An arginine on a helix of the target, a DUF2795 domain-containing protein from Actinoplanes, sits in the middle of the site, where the starting antibody Fv meets it with an aspartate and a cluster of aromatic rings. All structures and changes in binding described here are computed predictions, not measurements.

Target sequence: MATTAALPELVDELYGGQERIDRNEIYRRAVAAELPSDDMAVLDRLPEGEYAEDELNEAIAQIAEPGASPLSVAEEPTD

Starting Fv: VH: EVQLVQSGAEVKKPGSSVKVSCKASGYTVNKLFIHWVRQAPGQGLEWIGYIFIKNGMKKYAQKFQGRVTLTSDKSTSTAYMELSSLRSEDTAVYYCARDNVTTGSLDVWGQGTTVTVSS VL: DIQMTQSPSSLSASVGDRVTITCRASEHIRNELSWYQQKPGKVPKLLIYNADSLEEGVPSRFSGSGSGTDFTLTISSLQPEDVATYYCQHTNNSPFTFGQGTRLEIK

Folding the sequences together gives this model.
């Protein structure tokens, strides 16, 4: 994978042949994909462990919740 | 281009520790993952672990867990491998190698550091 | 951990022969496999990455194929300088284990 523009696309590619992937390998592949710094900051906060795809997506959403989720706060999207 | 230069040969006694350095030049630390691989005399290649120099993120093969410590110095682009509680079976050439993170392949290798463990 | 098994463990061949070395992974690794050459007294050198992609500067007589669990390194016409031990390595996830090696000699 030469480049990917977004974290969801990376997640889709990671699980093509594996059920569970270690946090460090997820991070390493994100470095290879040159993800934006905001995405890298989310992954940097990912707890140690192995993740199935649904578990990883949930963990990413939990980490992003305070600053990015419109469902957790009734506020307007930034302009 | 990227070069990896390792510290010199070591002769050690059983029970002691060895620390091998691997200095990378010609590359930035943003994608610098350094792997350590050893080769006992007449034997094949054995993967030990890797470290991301920028932030110290690391993984070890289970066989070495508890005896190996990988560290890095971002300011000098240097990786270190320390192996403790040495035994004669640890006699080997120890290589560092750069990970092409896109493919995972080891495309640049250090010259190797011979570690001899004898009484 | 994914185990990498190479076949044969050693072989002898004549200059000009087509040489085939195989590598089998114990689990599916897609195309995430590399081949290395280690000549006597030298450090390992990357030949092939992503199963079939030739590293820059490697002679075109080397090629790789396979995906999933079964992989092959081929030398189309063996040359004297190809005397070496060849290793496969998966790059799927840690630990990044190597095959046990295949020693190639000229008879």
């Amino acid at each position: 994978m030469a480049t990917t523009a977004a974290l969801p696309e990376l997640v889709d590619e990671l699980y093509g042949g594996q059920e569970r992937i270690d946090r460090n390998e997820i991070y390493r592949r994100a470095v290879a994909a040159e993800l934006p710094s905001d995405d890298m900051a989310v992954l940097d906060r990912l707890p140690e462990g192995e993740y199935a795809e649904d578990e990883l997506n949930e963990a990413i959403a939990q980490i992003a919740e305070p600053g990015a989720s419109p469902l957790s706060v009734a506020e307007e999207p930034t302009d | 281009e990227v070069q990896l230069v390792q510290s010199g040969a070591e002769v050690k006694k059983p029970g002691s520790s060895v620390k091998v350095s691997c200095k990378a030049s010609g590359y930035t630390v943003n994608k610098l993952f350094i792997h350590w691989v050893r080769q006992a005399p007449g034997q094949g290649l054995e993967w030990i672990g890797y470290i991301f120099i920028k932030n110290g993120m690391k993984k070890y093969a289970q066989k070495f867990q508890g005896r190996v410590t990988l560290t890095s110095d971002k300011s000098t682009s240097t990786a270190y491998m320390e192996l403790s509680s040495l035994r004669s079976e640890d006699t080997a050439v120890y290589y560092c190698a750069r990970d092409n993170v896109t493919t995972g392949s080891l495309d640049v290798w250090g010259q190797g550091t011979t570690v001899t463990v004898s009484s | 951990d994914i185990q990498m098994t190479q076949s044969p463990s050693s072989l002898s061949a004549s200059v000009g022969d087509r040489v085939t070395i195989t590598c089998r992974a114990s689990e599916h690794i897609r195309n995430e496999l590399s081949w290395y050459q280690q000549k006597p007294g030298k450090v390992p050198k990357l030949l092939i990455y992503n199963a079939d992609s030739l590293e820059e500067g490697v002679p075109s007589r080397f090629s790789g194929s396979g995906s999933g669990t079964d992989f092959t390194l081929t030398i189309s016409s063996l040359q004297p300088e190809d005397v070496a031990t060849y290793y496969c390595q998966h790059t799927n996830n840690s630990p990044f284990t190597f095959g046990q090696g295949t020693r190639l000699e000229i008879k």

Numbering runs sequentially along each chain and follows no antibody scheme. The central arginine is target Arg28.

The first design makes the heavy-chain swaps F33M/Y50H/K58R. Phe33 in CDR-H1 rests against target Arg28 and Val31, while in CDR-H2 Tyr50 lies against Arg28 and Lys58 has a backbone hydrogen bond to target Asn24. With these swaps, predicted affinity drops sharply, and the starting Fv remains the running best. No reliable pose emerges. Disturbing the rings around the arginine is a plausible cause, though the swaps cannot be judged separately.

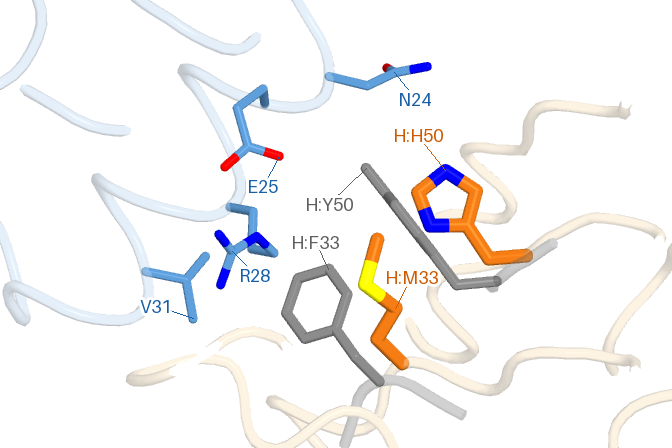
Heavy-chain F33M/Y50H beside target Asn24, Glu25, Arg28 and Val31, with old side chains gray, new ones orange and target residues blue. Here and below, any dashes link polar atoms that lie close in one sampled model; the text follows the consensus of the predictions, so the two can differ.

The next design combines heavy-chain K54Y/M57H/T102D with light-chain R30G. In the heavy chain, Lys54 has no lasting contact, Met57 lies on target Asn24 and Tyr27, and Thr102 grazes target Ala32. Light-chain Arg30 hydrogen-bonds to the backbone of target Glu13, close to the like charge of target Arg29. The combination weakens predicted affinity and is dropped. His57 adds target Arg23 to the methionine's contacts, Tyr54 and Asp102 gain nothing, and Gly30 loses touch. The lost hydrogen bond may matter, as may adding an acid against an already acidic target.

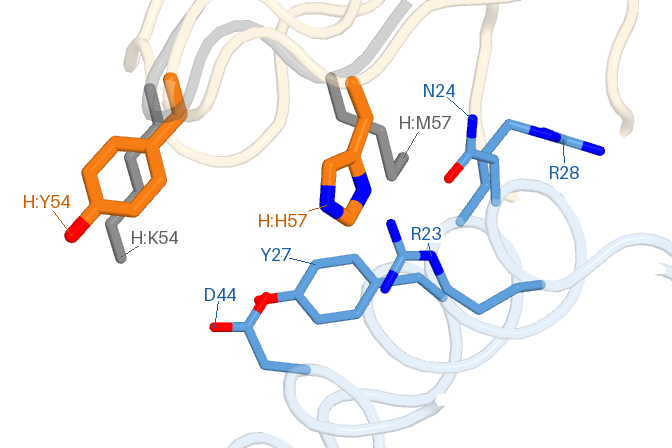
Heavy-chain M57H/K54Y with target Arg23, Asn24, Tyr27, Arg28 and Asp44.

Heavy-chain M57Y changes only the CDR-H2 methionine that covers target Asn24 and Tyr27. With M57Y, the modelled hold on the target is about unchanged, so Met57 stays. The tyrosine keeps those contacts, reaches target Arg23 and hydrogen-bonds to target Asp44, while heavy-chain Tyr50 and light-chain Phe96 pick up target Glu25. The added contacts bring no evident benefit.

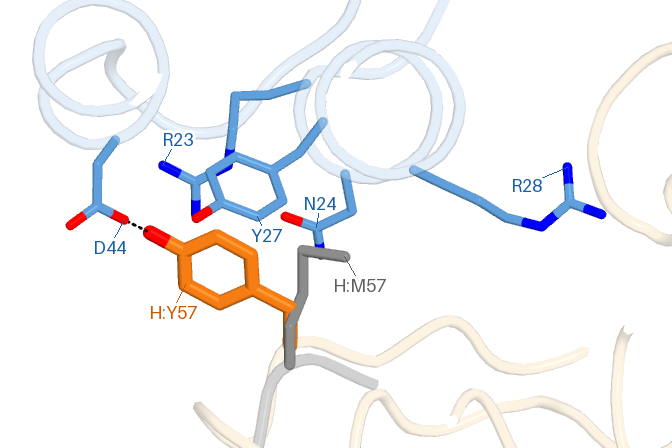
Heavy-chain M57Y among target Arg23, Asn24, Tyr27, Arg28 and Asp44.

Heavy-chain Y50K/F52A comes with light-chain R30Y. The two CDR-H2 rings cover target Arg28, Tyr27 and Val31, and Arg30 bonds to the backbone of target Glu13. Should the binder carry these swaps, its affinity is expected to fall steeply, and they are not kept. The Fv cannot be placed with confidence. A lysine beside target Arg28 could repel it, and alanine would leave Tyr27 and Val31 uncovered.

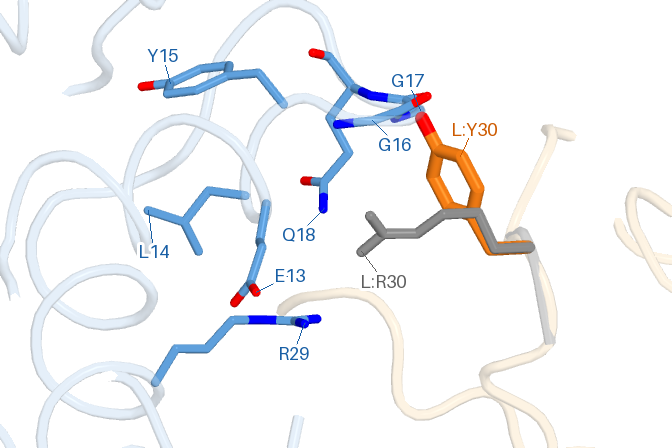
Light-chain R30Y laid onto the earlier design's pose, near target Glu13 through Gln18 and Arg29.

Heavy-chain F52L replaces the ring on target Tyr27 and Val31 with a branched aliphatic side chain. In that event, affinity will probably decrease greatly, and Phe52 stays. There is no dependable pose to inspect, but this single swap suggests that hydrophobicity is not enough here. The patch seems to need a broad, flat face.

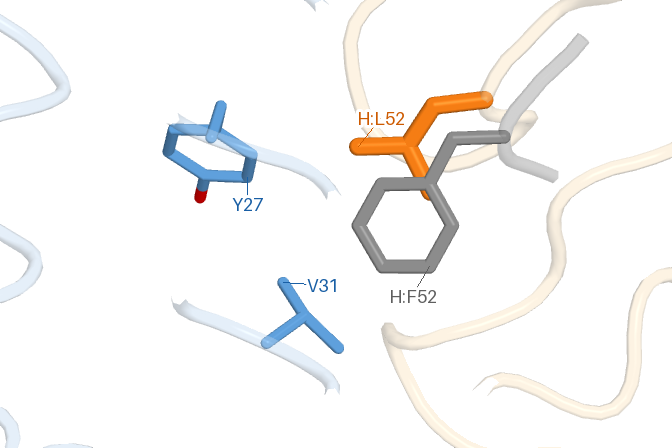
Heavy-chain F52L with target Tyr27 and Val31.

Heavy-chain F52Y adds a hydroxyl to the same ring over target Tyr27 and Val31. This leaves predicted affinity roughly as is, and the running best stands. Tyrosine covers both residues as phenylalanine does, which fits the idea that the ring does the work.

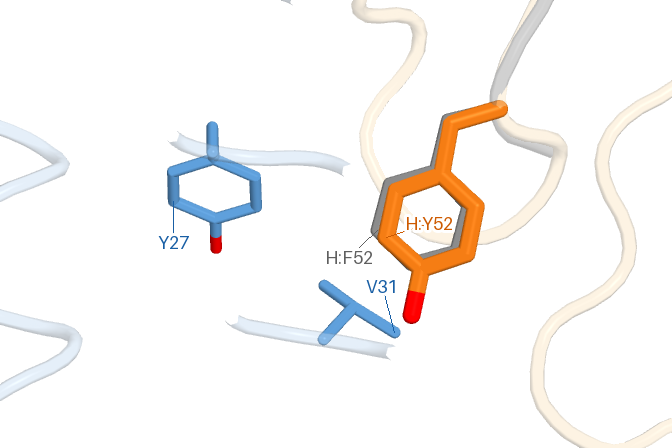
Heavy-chain F52Y with target Tyr27 and Val31.

Another design joins heavy-chain F52A/N55L/G104A to light-chain N92T. Phe52 sits on target Tyr27 and Val31, Asn55 and Gly104 brush target Tyr27 and Arg28 respectively, and Asn92 in CDR-L3 has a backbone hydrogen bond to target Arg29. With this set, the computed hold loosens greatly, and nothing is carried forward. The pose is uncertain. Given the leucine result, losing the Phe52 ring could suffice, although the other swaps may contribute.

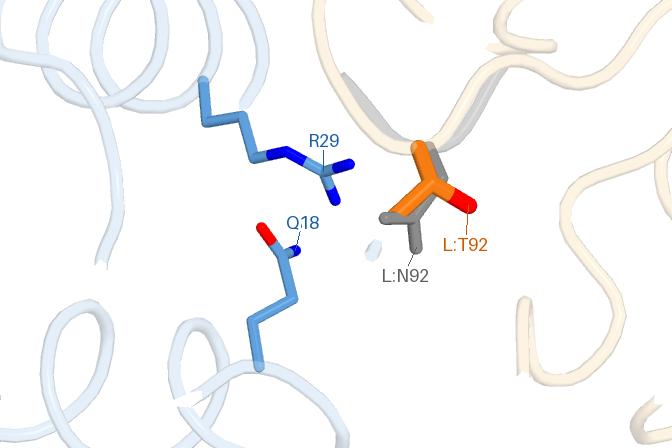
Light-chain N92T laid onto the earlier design's pose, beside target Gln18 and Arg29.

Heavy-chain T102K alters a CDR-H3 residue that only grazes target Ala32. Should the binder carry T102K, its affinity is predicted to rise, and this design becomes the running best. The lysine also just grazes Ala32, so direct contacts do not explain the gain. Longer-range attraction between its positive charge and the acidic target is one possibility.

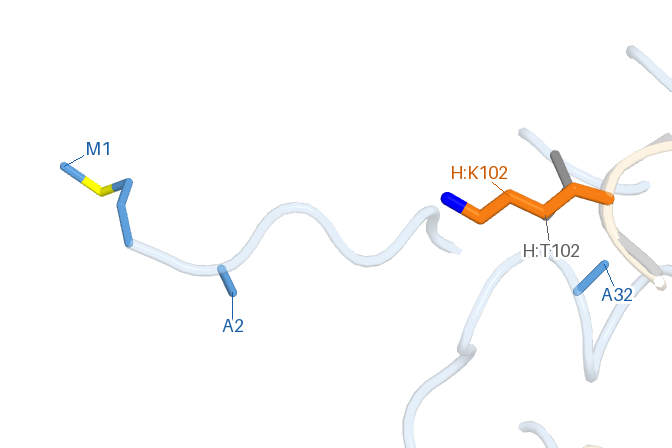
Heavy-chain T102K with target Met1, Ala2 and Ala32.

On that background, heavy-chain M57H is paired with light-chain R30S/E32Y. Met57 covers target Asn24 and Tyr27. In CDR-L1, Arg30 touches target Glu13 and Gly17, and Glu32 forms a salt bridge with target Arg29. In the event of these swaps, affinity is expected to decrease sharply, so they are set aside. No trustworthy pose results. Tyrosine cannot replace the charge that pairs with Arg29, which may be part of the cost.

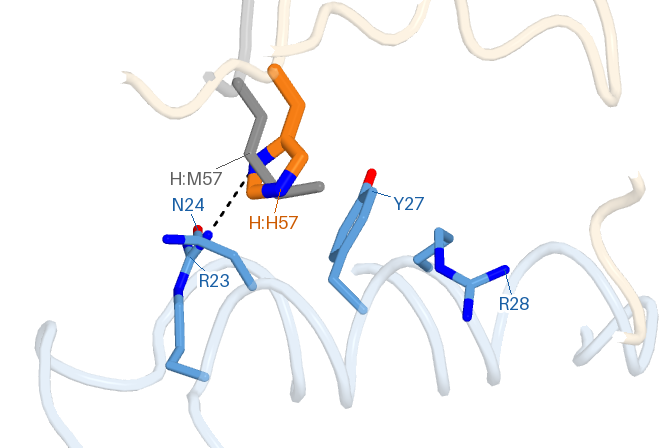
Heavy-chain M57H near target Arg23, Asn24, Tyr27 and Arg28.

Heavy-chain K59N replaces a CDR-H2 lysine that forms a salt bridge with target Asp22 and leans on target Asn24. The swap leaves modelled affinity about where it is and is not adopted. Asparagine hydrogen-bonds to both residues, while heavy-chain Tyr50 settles against target Arg28 and light-chain Phe96 against target Glu25. The new contacts seem to offset the lost charge pair.

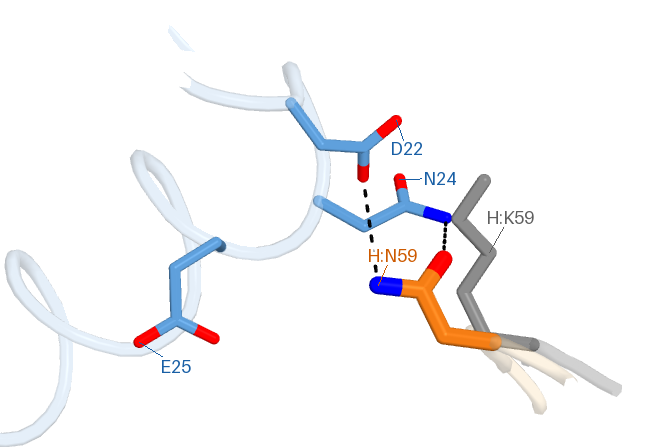
Heavy-chain K59N with target Asp22, Asn24 and Glu25.

Heavy-chain T28N/K58S/K59N is combined with light-chain N92F. Thr28 has no stable contact, Lys58 has its backbone bond to target Asn24, and Lys59 meets target Asp22 and Asn24. Asn92 touches target Gln18 and has its backbone bond to target Arg29. With these swaps, the predicted hold tightens, and all four join T102K in the running best.

Light-chain Phe92 spreads over target Gly17 and Gln18, and both backbone bonds survive. In the heavy chain, Asn59 bonds to target Asp22 and Asn24, Tyr50 engages target Glu25 and Arg28, and Asn28 stays clear. Light-chain Arg30 and Asn93 give up packing against target Gly17 and Glu25 respectively. Since K59N alone is neutral, a ring lying on the exposed glycine loop is an appealing explanation, but no design isolates it.

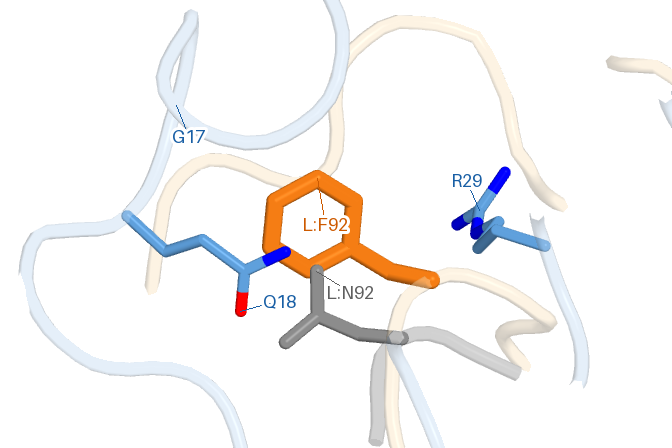
Light-chain N92F beside target Gly17, Gln18 and Arg29.

Heavy-chain D99I replaces the CDR-H3 aspartate that forms a salt bridge with target Arg28. Should the binder carry D99I, its computed affinity falls steeply, so Asp99 stays. The complex has no well-defined pose. Isoleucine would presumably leave the arginine enclosed by rings without a countercharge.

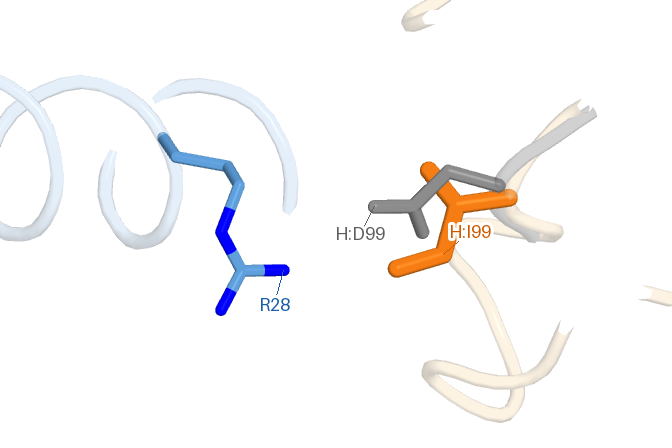
Heavy-chain D99I laid onto the earlier design's pose, with target Arg28.

Light-chain E32M exchanges the acid paired with target Arg29 for a neutral side chain of similar length. In the event of E32M, affinity is predicted to decrease, and Glu32 is retained. Methionine hardly reaches the arginine, which points to charge as the useful feature. The penalty is smaller than for heavy-chain D99I, perhaps because water can more easily reach Arg29.

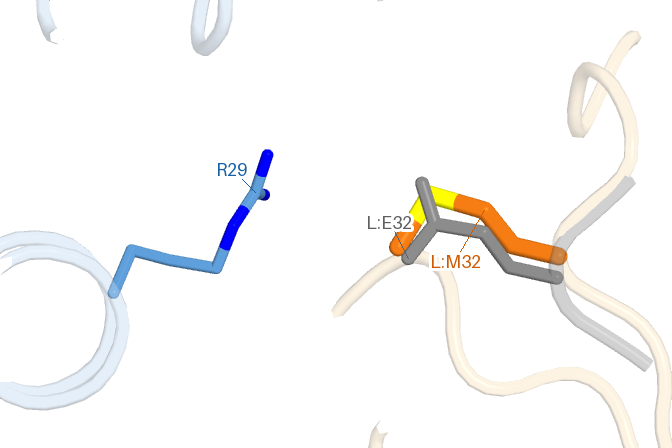
Light-chain E32M with target Arg29.

Heavy-chain F33L/F52H and light-chain F92I/F96L change four phenylalanines at once. The heavy-chain pair covers target Tyr27, Arg28 and Val31. Light-chain Phe92 meets target Gly17, Gln18 and Arg29, and Phe96 meets target Glu25 and Arg28. This set greatly weakens predicted affinity and is discarded. Without a credible pose, no one swap can be blamed, but the result fits a site that prefers large aromatic faces.

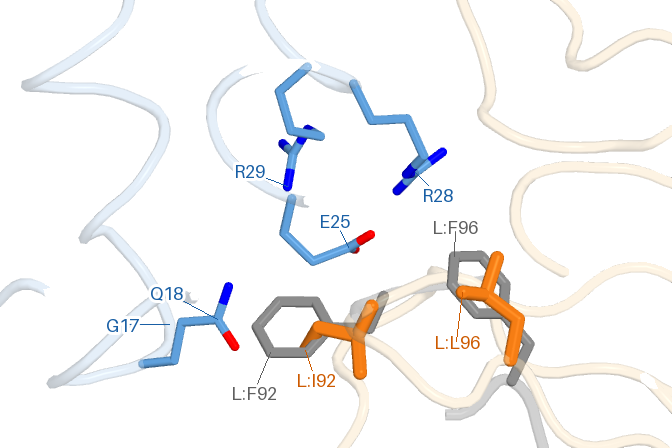
Light-chain F92I/F96L with target Gly17, Gln18, Glu25, Arg28 and Arg29.

Heavy-chain V29F/G104A comes with light-chain F96Y. Val29 in CDR-H1 makes no persistent contact, Gly104 skims target Arg28, and Phe96 in CDR-L3 lies against target Glu25 and Arg28. With these swaps, the modelled hold tightens, and all three enter the running best. Tyr96 keeps its packing against Glu25 and adds a hydrogen bond to it, but no longer rests on Arg28. In the heavy chain, Phe29 stays off the target, Ala104 still skims Arg28, Val101 gains target Val31, and Tyr50 loses its packing against Glu25. A hydroxyl suits that carboxylate, though the heavy-chain swaps could also help by shaping their loops.

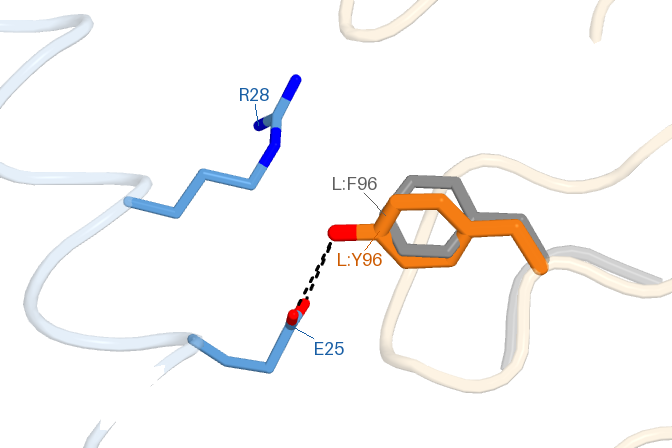
Light-chain F96Y with target Glu25 and Arg28.

Heavy-chain N55H enlarges a CDR-H2 residue in glancing contact with target Tyr27 and Asp44. Should the binder carry N55H, its affinity is expected to fall, so Asn55 stays. Histidine both lies against Tyr27 and hydrogen-bonds to it, so the contacts do not account for the loss. Asparagine may simply suit the loop's turn better.

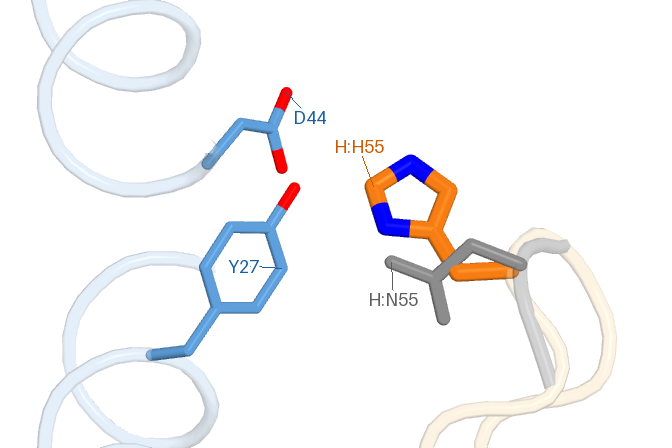
Heavy-chain N55H with target Tyr27 and Asp44.

The best design overall carries heavy-chain T28N/V29F/K58S/K59N/T102K/G104A and light-chain N92F/F96Y. It is predicted to bind far better than the starting Fv, with moderate confidence in the modelled interface.

Final Fv: VH: EVQLVQSGAEVKKPGSSVKVSCKASGYNFNKLFIHWVRQAPGQGLEWIGYIFIKNGMSNYAQKFQGRVTLTSDKSTSTAYMELSSLRSEDTAVYYCARDNVKTASLDVWGQGTTVTVSS VL: DIQMTQSPSSLSASVGDRVTITCRASEHIRNELSWYQQKPGKVPKLLIYNADSLEEGVPSRFSGSGSGTDFTLTISSLQPEDVATYYCQHTFNSPYTFGQGTRLEIK

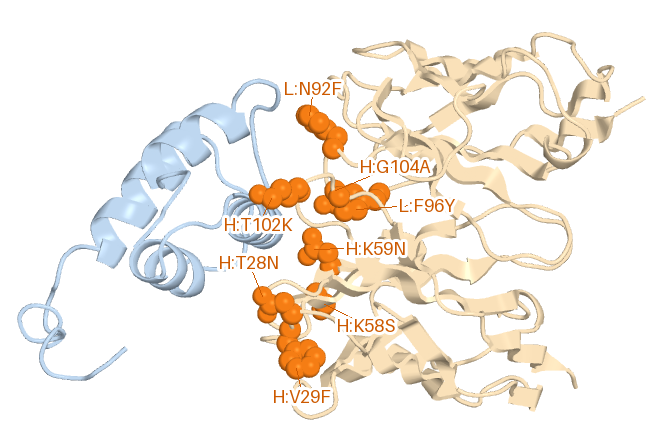
The whole final complex, with the target pale blue, the binder pale orange and side chains that differ from the start as orange spheres.

The predictions favor an acid for each of two neighboring target arginines: heavy-chain Asp99 for Arg28 above all, and light-chain Glu32 for Arg29. They also favor phenylalanine or tyrosine at heavy-chain position 52, over target Tyr27 and Val31. Single swaps support each of these preferences. Evidence for the other rings comes only from combined swaps, and favors heavy-chain Phe33 and Tyr50 around target Arg28, light-chain Phe92 on target Gly17 and Gln18, and light-chain Tyr96 at target Glu25.

At the edge of the site, lysine is favored at heavy-chain position 102, and in the final model it joins heavy-chain Lys31 in pairing with target Glu34. Heavy-chain position 57 accepts methionine or tyrosine, and position 59 lysine or asparagine. The predictions argue against making either arginine's acidic partner hydrophobic, trading the central rings for smaller or aliphatic side chains, and placing histidine at heavy-chain position 55. Extra contacts around target Tyr27 and Asp44 are not in themselves a sign of tighter predicted binding.